# Changing an antibody Fv against a YolD-like protein

The target was a YolD-like family protein from Paenibacillus.

Target sequence: MKSSANRENEKLAKVLSEALQDQKFIILKIYDENGDRQITGLITQIDQEFRRLKVSHEDGIDWIPLDDLLSAEIAINYTESFN

Starting Fv, numbered sequentially along each chain: VH: QVQLQQSGPELVKPGVSVKISCKASGYTFTSYDIYWVKQRPGQGLEWIGWIYIYDGSTKYNEKFKGKATLTADTSSSTASMQLSSLTSEDSAVYFCARDSPFGLEYWGQGTSVTVSS VL: DIVLTQSPASLAVSLGQRATISCRASESLSLGNVNFLNWYQQKPGQPPKLLIYRASNLASGIPARFSGSGSRTDFTLTINPVEADDVATYYCQQDLSDPWTFGSGTKLEIK

Structure prediction before any mutation:
């Protein structure tokens, strides 16, 4: 369990770092008790004090708690208009 | 269409508090941060803090903790900043601005606060 | 806090000429390929207006005679050609690290 969870966290951190560094669109799967959410957007800020990341998308922004983040992957062929 | 309309100028004595309002229109108020910025005459701009309207969470520049308090009222689409224990150092123009993915694109017109004895 | 030092503090430029404004950061503003440095224009009695974001991207509605360049700690705003409407104070601003900070400003005048 610890080894598997540590590797998943390491993969997540690497993807988030790449998305921020290269300003790539990212697909996030987010825990929700009524079924996991998926959001696609651009990471524009990371708040380490409150352990949240800011994801900007076409409908606004979301501050996503890191504790709710299940997975992250780079969106290879995604384009989005911001308001 | 996005507009941030701030409350009018304030002339106040030292030691009191003042509340500056910022009424938003033309977008979904709960979907964005509101940032607050101070500008003193002959000085540059200083970031005070922001409030995430959706959940009311705030973040402050350490310099302004205890000086500024950020709140929002979603029923009136109004963000507010209270400045406490005013001194002459607080005399400035204060701006609200809406966050956007890249920089602060929408600004209020500014509210002048003058603290005089 | 990241200190942004602008130079010059003021400059006077003839209409039609190039104006160049420098912003130097006390720490790198780069994360990978992205530079977290924005430029604002402010005219007296008005709020700041976003000109350039992420060092080199033109904000919506801003004329192409404004451009930004630079990386890491050294950034430049260029106005070419300068027009009468460009009389203002220009500020750089970093949004990489809390607290967000602004440069000291550069006042542009027409001579």
């Amino acid at each position: 369990m610890k080894s598997s969870a540590n590797r998943e966290n390491e993969k997540l951190a690497k993807v988030l770092s790449e998305a921020l560094q290269d300003q790539k669109f990212i697909i996030l799967k987010i825990y929700d008790e009524n079924g996991d959410r998926q959001i696609t957007g651009l990471i524009t800020q990371i708040d380490q004090e409150f352990r949240r990341l800011k994801v900007s998308h076409e409908d606004g922004i979301d501050w996503i708690p890191l504790d709710d983040l299940l997975s992250a992957e780079i969106a290879i062929n995604y384009t989005e208009s911001f308001n | 269409q996005v507009q941030l309309q701030q409350s009018g100028p304030e002339l106040v004595k030292p030691g009191v508090s003042v509340k500056i309002s910022c009424k938003a229109s033309g977008y979904t108020f709960t979907s964005y941060d509101i940032y607050w910025v101070k500008q003193r005459p002959g000085q540059g701009l200083e970031w005070i803090g922001w409030i995430y309207i959706y959940d009311g969470s705030t973040k402050y520049n350490e310099k302004f903790k205890g000086k500024a308090t950020l709140t929002a009222d979603t029923s009136s689409s109004t963000a507010s900043m209270q400045l406490s224990s005013l001194t002459s150092e607080d005399s400035a123009v204060y701006f609200c601005a809406r966050d956007s993915p890249f920089g602060l694109e929408y600004w209020g017109q500014g509210t002048s606060v003058t603290v005089s004895s | 806090d990241i200190v942004l030092t602008q130079s010059p503090a003021s400059l006077a430029v003839s209409l039609g000429q190039r104006a160049t404004i420098s912003c130097r950061a006390s720490e790198s503003l780069s994360l990978g390929n992205v530079n977290f440095l924005n430029w604002y224009q402010q005219k007296p009695g008005q709020p700041p207006k976003l000109l350039i974001y992420r060092a080199s991207n033109l904000a919506s509605g801003i004329p192409a005679r404004f451009s930004g360049s630079g990386s890491r700690t050294d950034f430049t705003l260029t106005i070419n050609p300068v027009e009468a409407d460009d009389v203002a104070t220009y500020y750089c601003q970093q949004d990489l690290s809390d607290p967000w900070t602004f440069g000291s400003g550069t006042k542009l005048e027409i001579k």

All structures and outcomes here were computed rather than measured, and may not reflect real binding.

## Step 1: light G32L

Light G32, in CDR-L1, only grazed target Q21. The model said that changing it to leucine strengthened the interface, and this variant became the reference.

The leucine lay against S17 and L20 on the target helix, probably covering nonpolar surface that glycine could not. The pose also shifted, and heavy D33 lost its salt bridge to target K54, so the gain may not have been purely local.

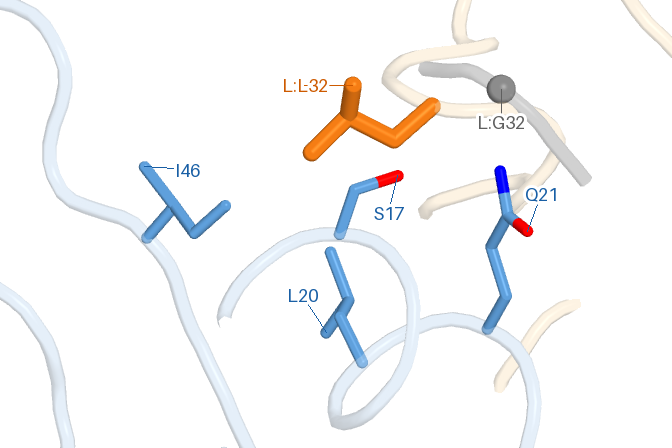
Light G32L near target S17, L20 and Q21, with the old binder laid onto the new pose, the old residue gray, the new one orange and the target's residues blue. These views use one predicted model apiece and draw its polar contacts as dashes; the description keeps to bonds found in a majority of the models.

## Step 2: heavy S100Q

Heavy S100, in CDR-H3, hydrogen-bonded to target K54 through its backbone. What glutamine did to predicted binding was improve it, and the change was kept.

Heavy Q100 hydrogen-bonded to target S56 and the backbone of H57 and G60, and rested on F82. Its longer reach likely helped. Target K54 also regained its salt bridge with heavy D33 and picked up a hydrogen bond from heavy Y35.

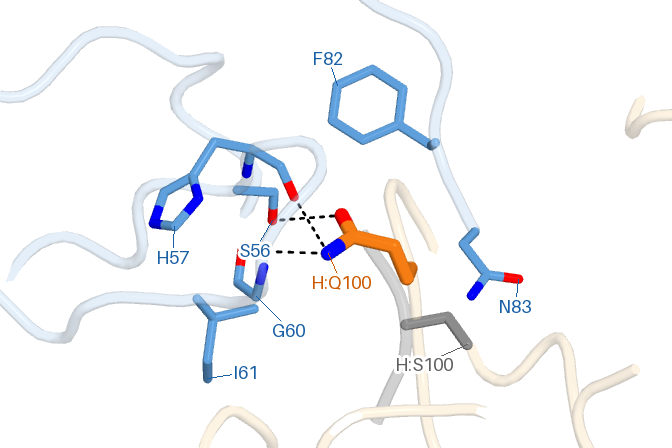
Heavy S100Q among target S56, H57, G60 and F82.

## Step 3: heavy G26D

Heavy G26, in CDR-H1, made a backbone hydrogen bond to target N83. The aspartate variant was predicted to bind about as strongly as the reference, which stayed in place. The aspartate hardly reached N83, apparently having little to engage.

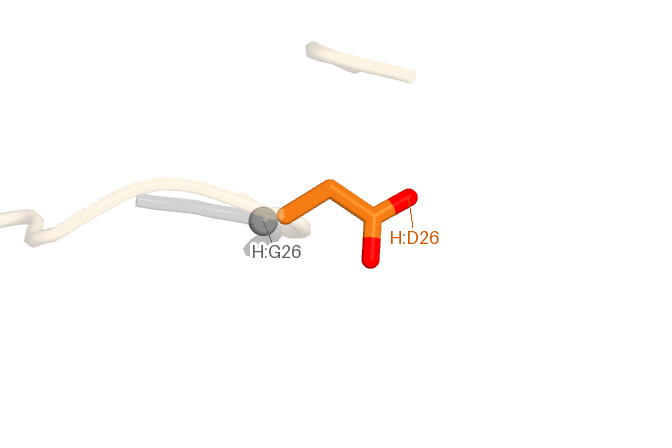
Heavy G26D, with no target residue close enough to draw.

## Step 4: heavy D33E and heavy F102Y

Heavy D33, in CDR-H1, formed a salt bridge with target K54, touched I61 and hydrogen-bonded to W63. Heavy F102, in CDR-H3, sat against target Q23, L42 and T44. With glutamate and tyrosine in their places, the computed outlook was positive, and both were carried forward.

Each kept the same partners, so the contacts did not explain the gain, and neither change could be credited alone.

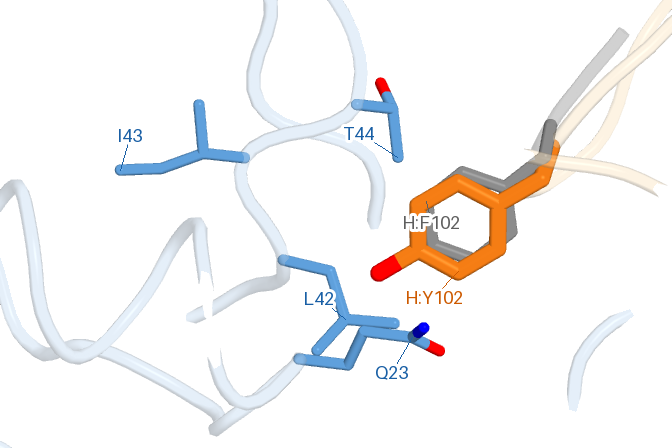
Heavy F102Y beside target Q23, L42 and T44.

## Step 5: light V34T

Light V34, in CDR-L1, leaned on target L20 and Q21. The predicted verdict on threonine was an equivalent binder, and valine stayed.

Threonine touched only L20, and light L32 lost a backbone hydrogen bond to target Q21. A similar branched shape may have been enough to preserve the fit.

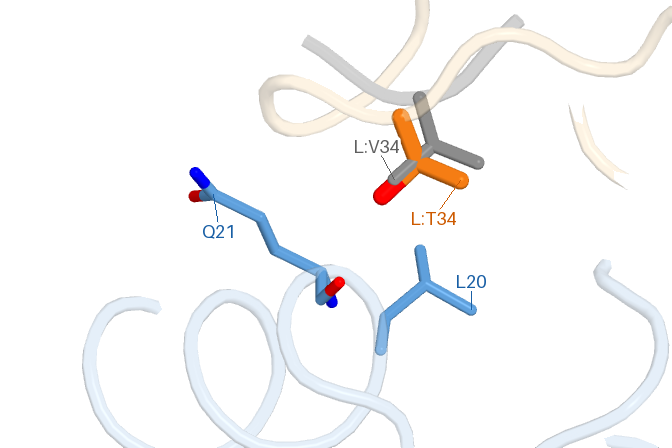
Light V34T next to target L20 and Q21.

## Step 6: heavy Y35L and heavy P101A

Heavy Y35, in CDR-H1, hydrogen-bonded to target K54, while heavy P101, in CDR-H3, contacted target L42 and F82. With leucine and alanine there, affinity was expected to fall sharply, and the pair was dropped.

The binder could not be placed reliably, leaving no new contacts to interpret. Losing a partner for target K54 or loosening CDR-H3 could each have contributed.

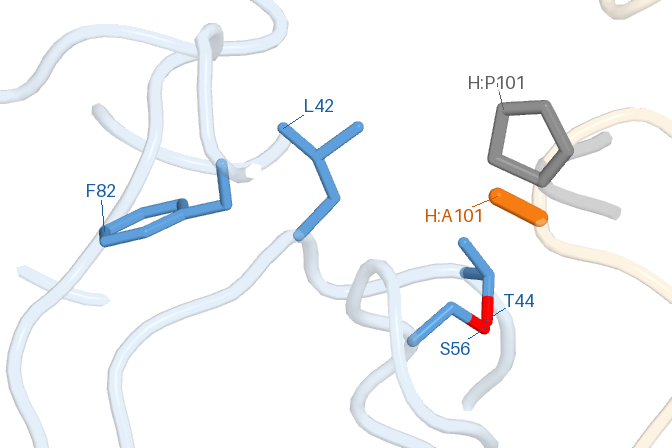
Heavy P101A with target L42, T44, S56 and F82.

## Step 7: heavy Y32I

Heavy Y32, in CDR-H1, lay over target G60 and I61 and hydrogen-bonded to the G60 backbone. According to the model, isoleucine greatly weakened the interface, so tyrosine remained.

Again no trustworthy pose emerged. A short, branched aliphatic side chain probably could not replace the flat ring and its hydroxyl.

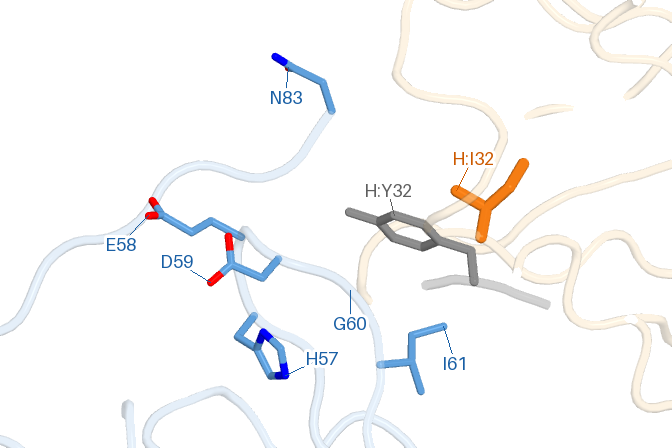
Heavy Y32I near target D59, G60 and I61.

## Step 8: heavy G26D

The aspartate change recurred on the newer reference, where heavy G26 only brushed target N83. It did essentially nothing to predicted binding and was not kept. Aspartate was just as marginal a contact, and a new one between heavy Y32 and target D59 brought no evident benefit.

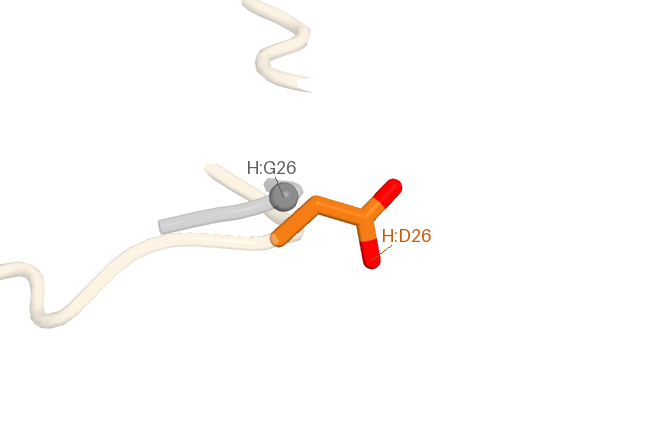
Heavy G26D, with no target residue within drawing distance.

## Step 9: light R54K

Light R54, in CDR-L2, hydrogen-bonded to the backbone of target L20 and I43, linking helix and strand. The lysine variant was predicted to bind less strongly than the reference and was set aside.

Lysine bonded only to the backbone of target T44. Since the charge was unchanged, arginine's advantage likely lay in its broad guanidinium group, which can span separate carbonyls.

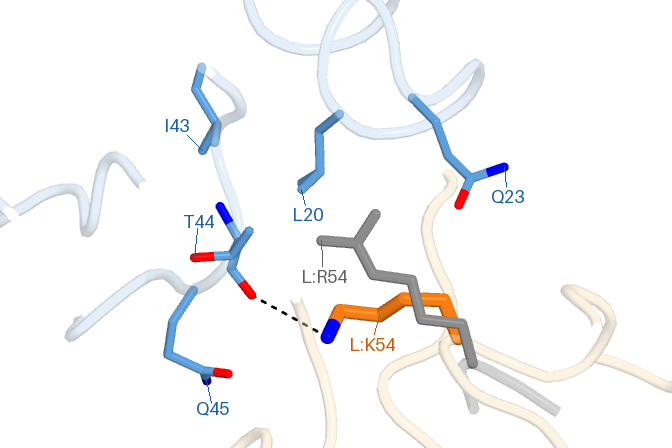
Light R54K among target L20, I43 and T44.

## Step 10: heavy E33Q and light V34Y

Heavy E33 engaged target K54, I61 and W63, and light V34 touched target L20 and Q21. For the glutamine and tyrosine pair, the modelled outlook was strongly negative, and the reference stood.

Glutamine held on to I61 and W63 but lost the salt bridge. Tyrosine contacted target L20 and Q23 and hydrogen-bonded to their backbone, while heavy Y102 lost Q23 and light L31 and L32 also gave up contacts. The missing charge, crowding near the helix, or both may have been responsible.

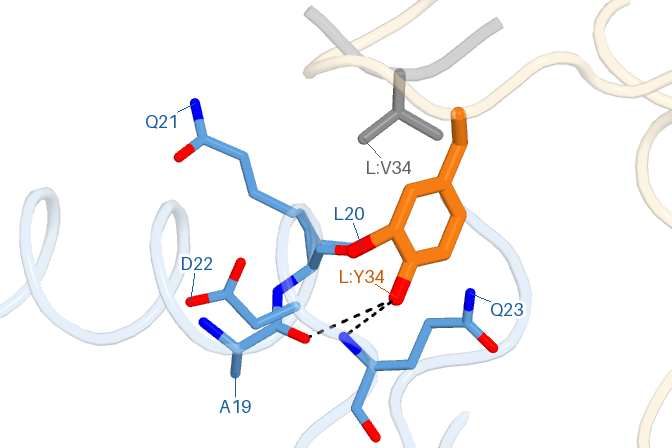
Light V34Y beside target L20, Q21 and Q23.

## Step 11: heavy E105V and light F36W

Heavy E105, in CDR-H3, had no consistent target contact, and light F36, in CDR-L1, touched only target L20. With valine and tryptophan, the computed verdict was an improved binder, which became the reference.

Tryptophan extended from target L20 across T44, Q45 and I46, and light N33 settled against target Q21. Valine found no steady partner. The larger ring was the more plausible cause, although the two changes were not separated.

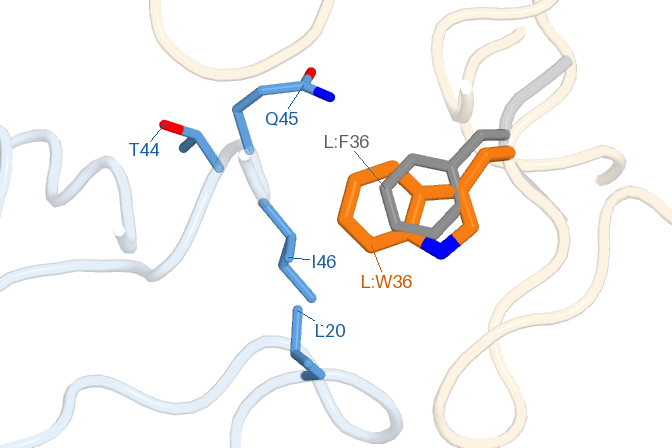
Light F36W with target L20, T44, Q45 and I46.

## Step 12: heavy E33T and light Y53E

Heavy E33 still engaged target K54, I61 and W63, while light Y53, in the framework, lay against target Q23 and hydrogen-bonded to it. With threonine and glutamate substituted, affinity was expected to drop steeply, and neither was retained.

Both shorter side chains scarcely reached the target. Target K54 lost this salt bridge and its bond to heavy Y35. New hydrogen bonds from heavy Q100 to target S56 and H57 apparently could not offset the damage.

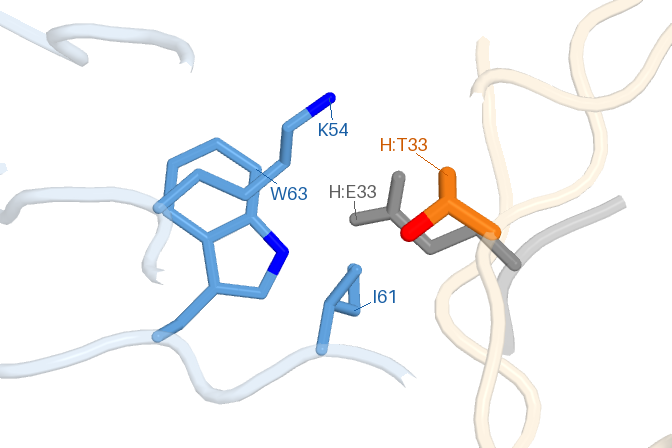
Heavy E33T near target K54, I61 and W63.

## Step 13: heavy G26E

Heavy G26, still skimming target N83, was changed to glutamate. The model said the interface was about as strong as before, and glycine stayed. Even the longer acid hardly met N83, suggesting a peripheral position.

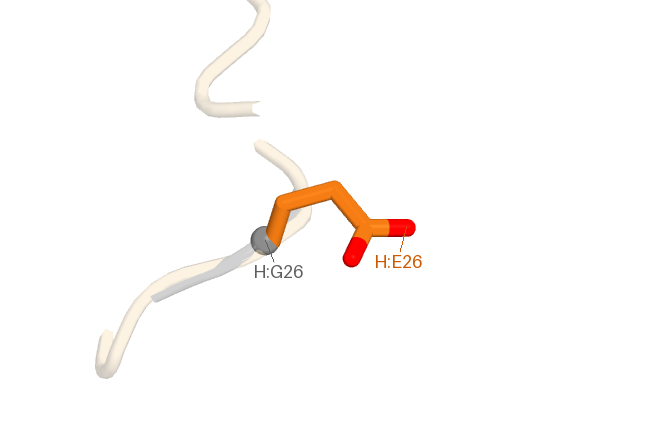
Heavy G26E, with no target residue near enough to show.

## Step 14: heavy Q100F and light W36F

In this reference, heavy Q100 rested on target F82 and N83, and light W36 covered target L20 and T44 through I46. The effect of phenylalanine at both sites was to reduce predicted binding, so the reference was unchanged.

Heavy F100 touched more of the target, adding S56, H57, G60 and I61, but light F36 retreated to L20 alone. This fitted a role for tryptophan, though a nonpolar ring at heavy 100 may also have suited its rather polar surroundings poorly.

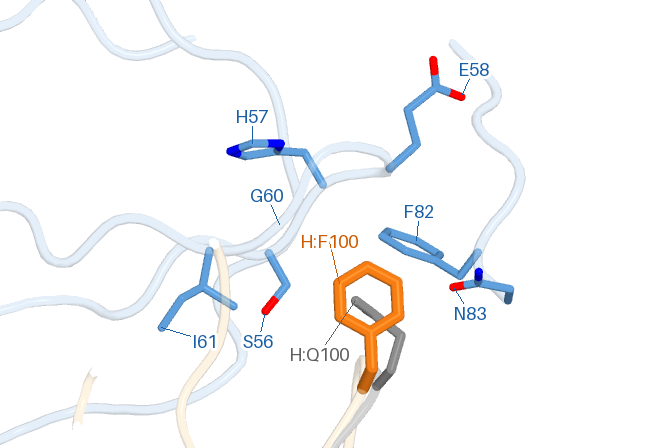
Heavy Q100F among target S56, H57, G60, I61, F82 and N83.

## Step 15: heavy Y102A and light L96Q

Heavy Y102 covered target Q23, L42 and T44, whereas light L96, in CDR-L3, only grazed target I46 and Q48. The variant with alanine and glutamine was predicted to bind far less strongly and was discarded.

Alanine kept just a trace of contact with T44, and light Q96 made a backbone hydrogen bond to Q48. Loss of the aromatic ring was the likelier cause, though it was not tested alone.

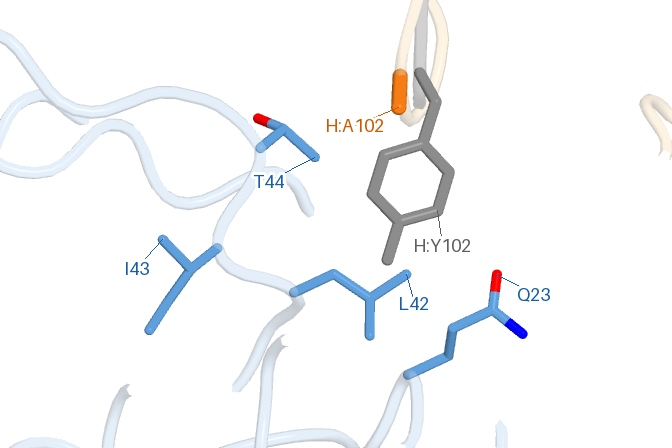
Heavy Y102A beside target Q23, L42 and T44.

## The resulting design

The best design came from step 11 and was predicted to bind far better than the start. It carried heavy D33E, S100Q, F102Y and E105V, with light G32L and F36W.

Final sequence: VH: QVQLQQSGPELVKPGVSVKISCKASGYTFTSYEIYWVKQRPGQGLEWIGWIYIYDGSTKYNEKFKGKATLTADTSSSTASMQLSSLTSEDSAVYFCARDQPYGLVYWGQGTSVTVSS VL: DIVLTQSPASLAVSLGQRATISCRASESLSLLNVNWLNWYQQKPGQPPKLLIYRASNLASGIPARFSGSGSRTDFTLTINPVEADDVATYYCQQDLSDPWTFGSGTKLEIK

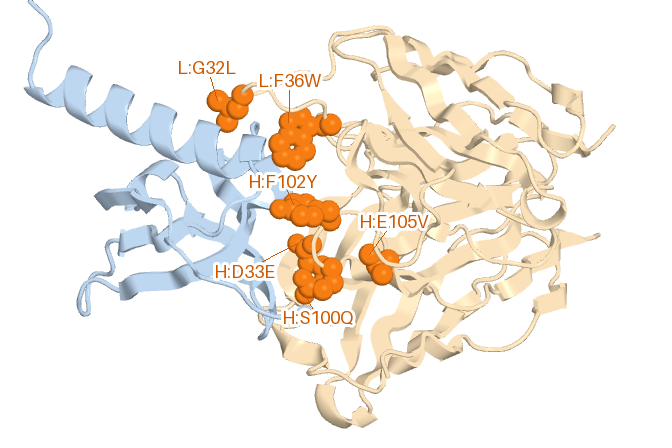
The final complex, with the target pale blue, the binder pale orange and side chains that differ from the start as orange spheres.

In the heavy chain, the predictions favored an acid at 33 facing target K54, supported by heavy Y35 and D99. They also favored tyrosine at heavy 32 over target G60 and I61, glutamine at heavy 100 near target F82, and heavy P101 followed by an aromatic ring against target L42.

In the light chain, they favored leucine at 32 on the target helix, tryptophan at 36 and arginine at 54 spanning helix and strand, and tyrosine at 53 beside target Q23. Evidence for heavy 33, 35, 101 and 102 and light 36 and 53 came only from paired changes, so it was less certain.

Acids at heavy 26 and threonine at light 34 offered no predicted gain. The predictions argued against shrinking interface aromatics, stripping target K54 of partners, treating lysine as a substitute for light R54 and, more tentatively, adding bulk at light 34.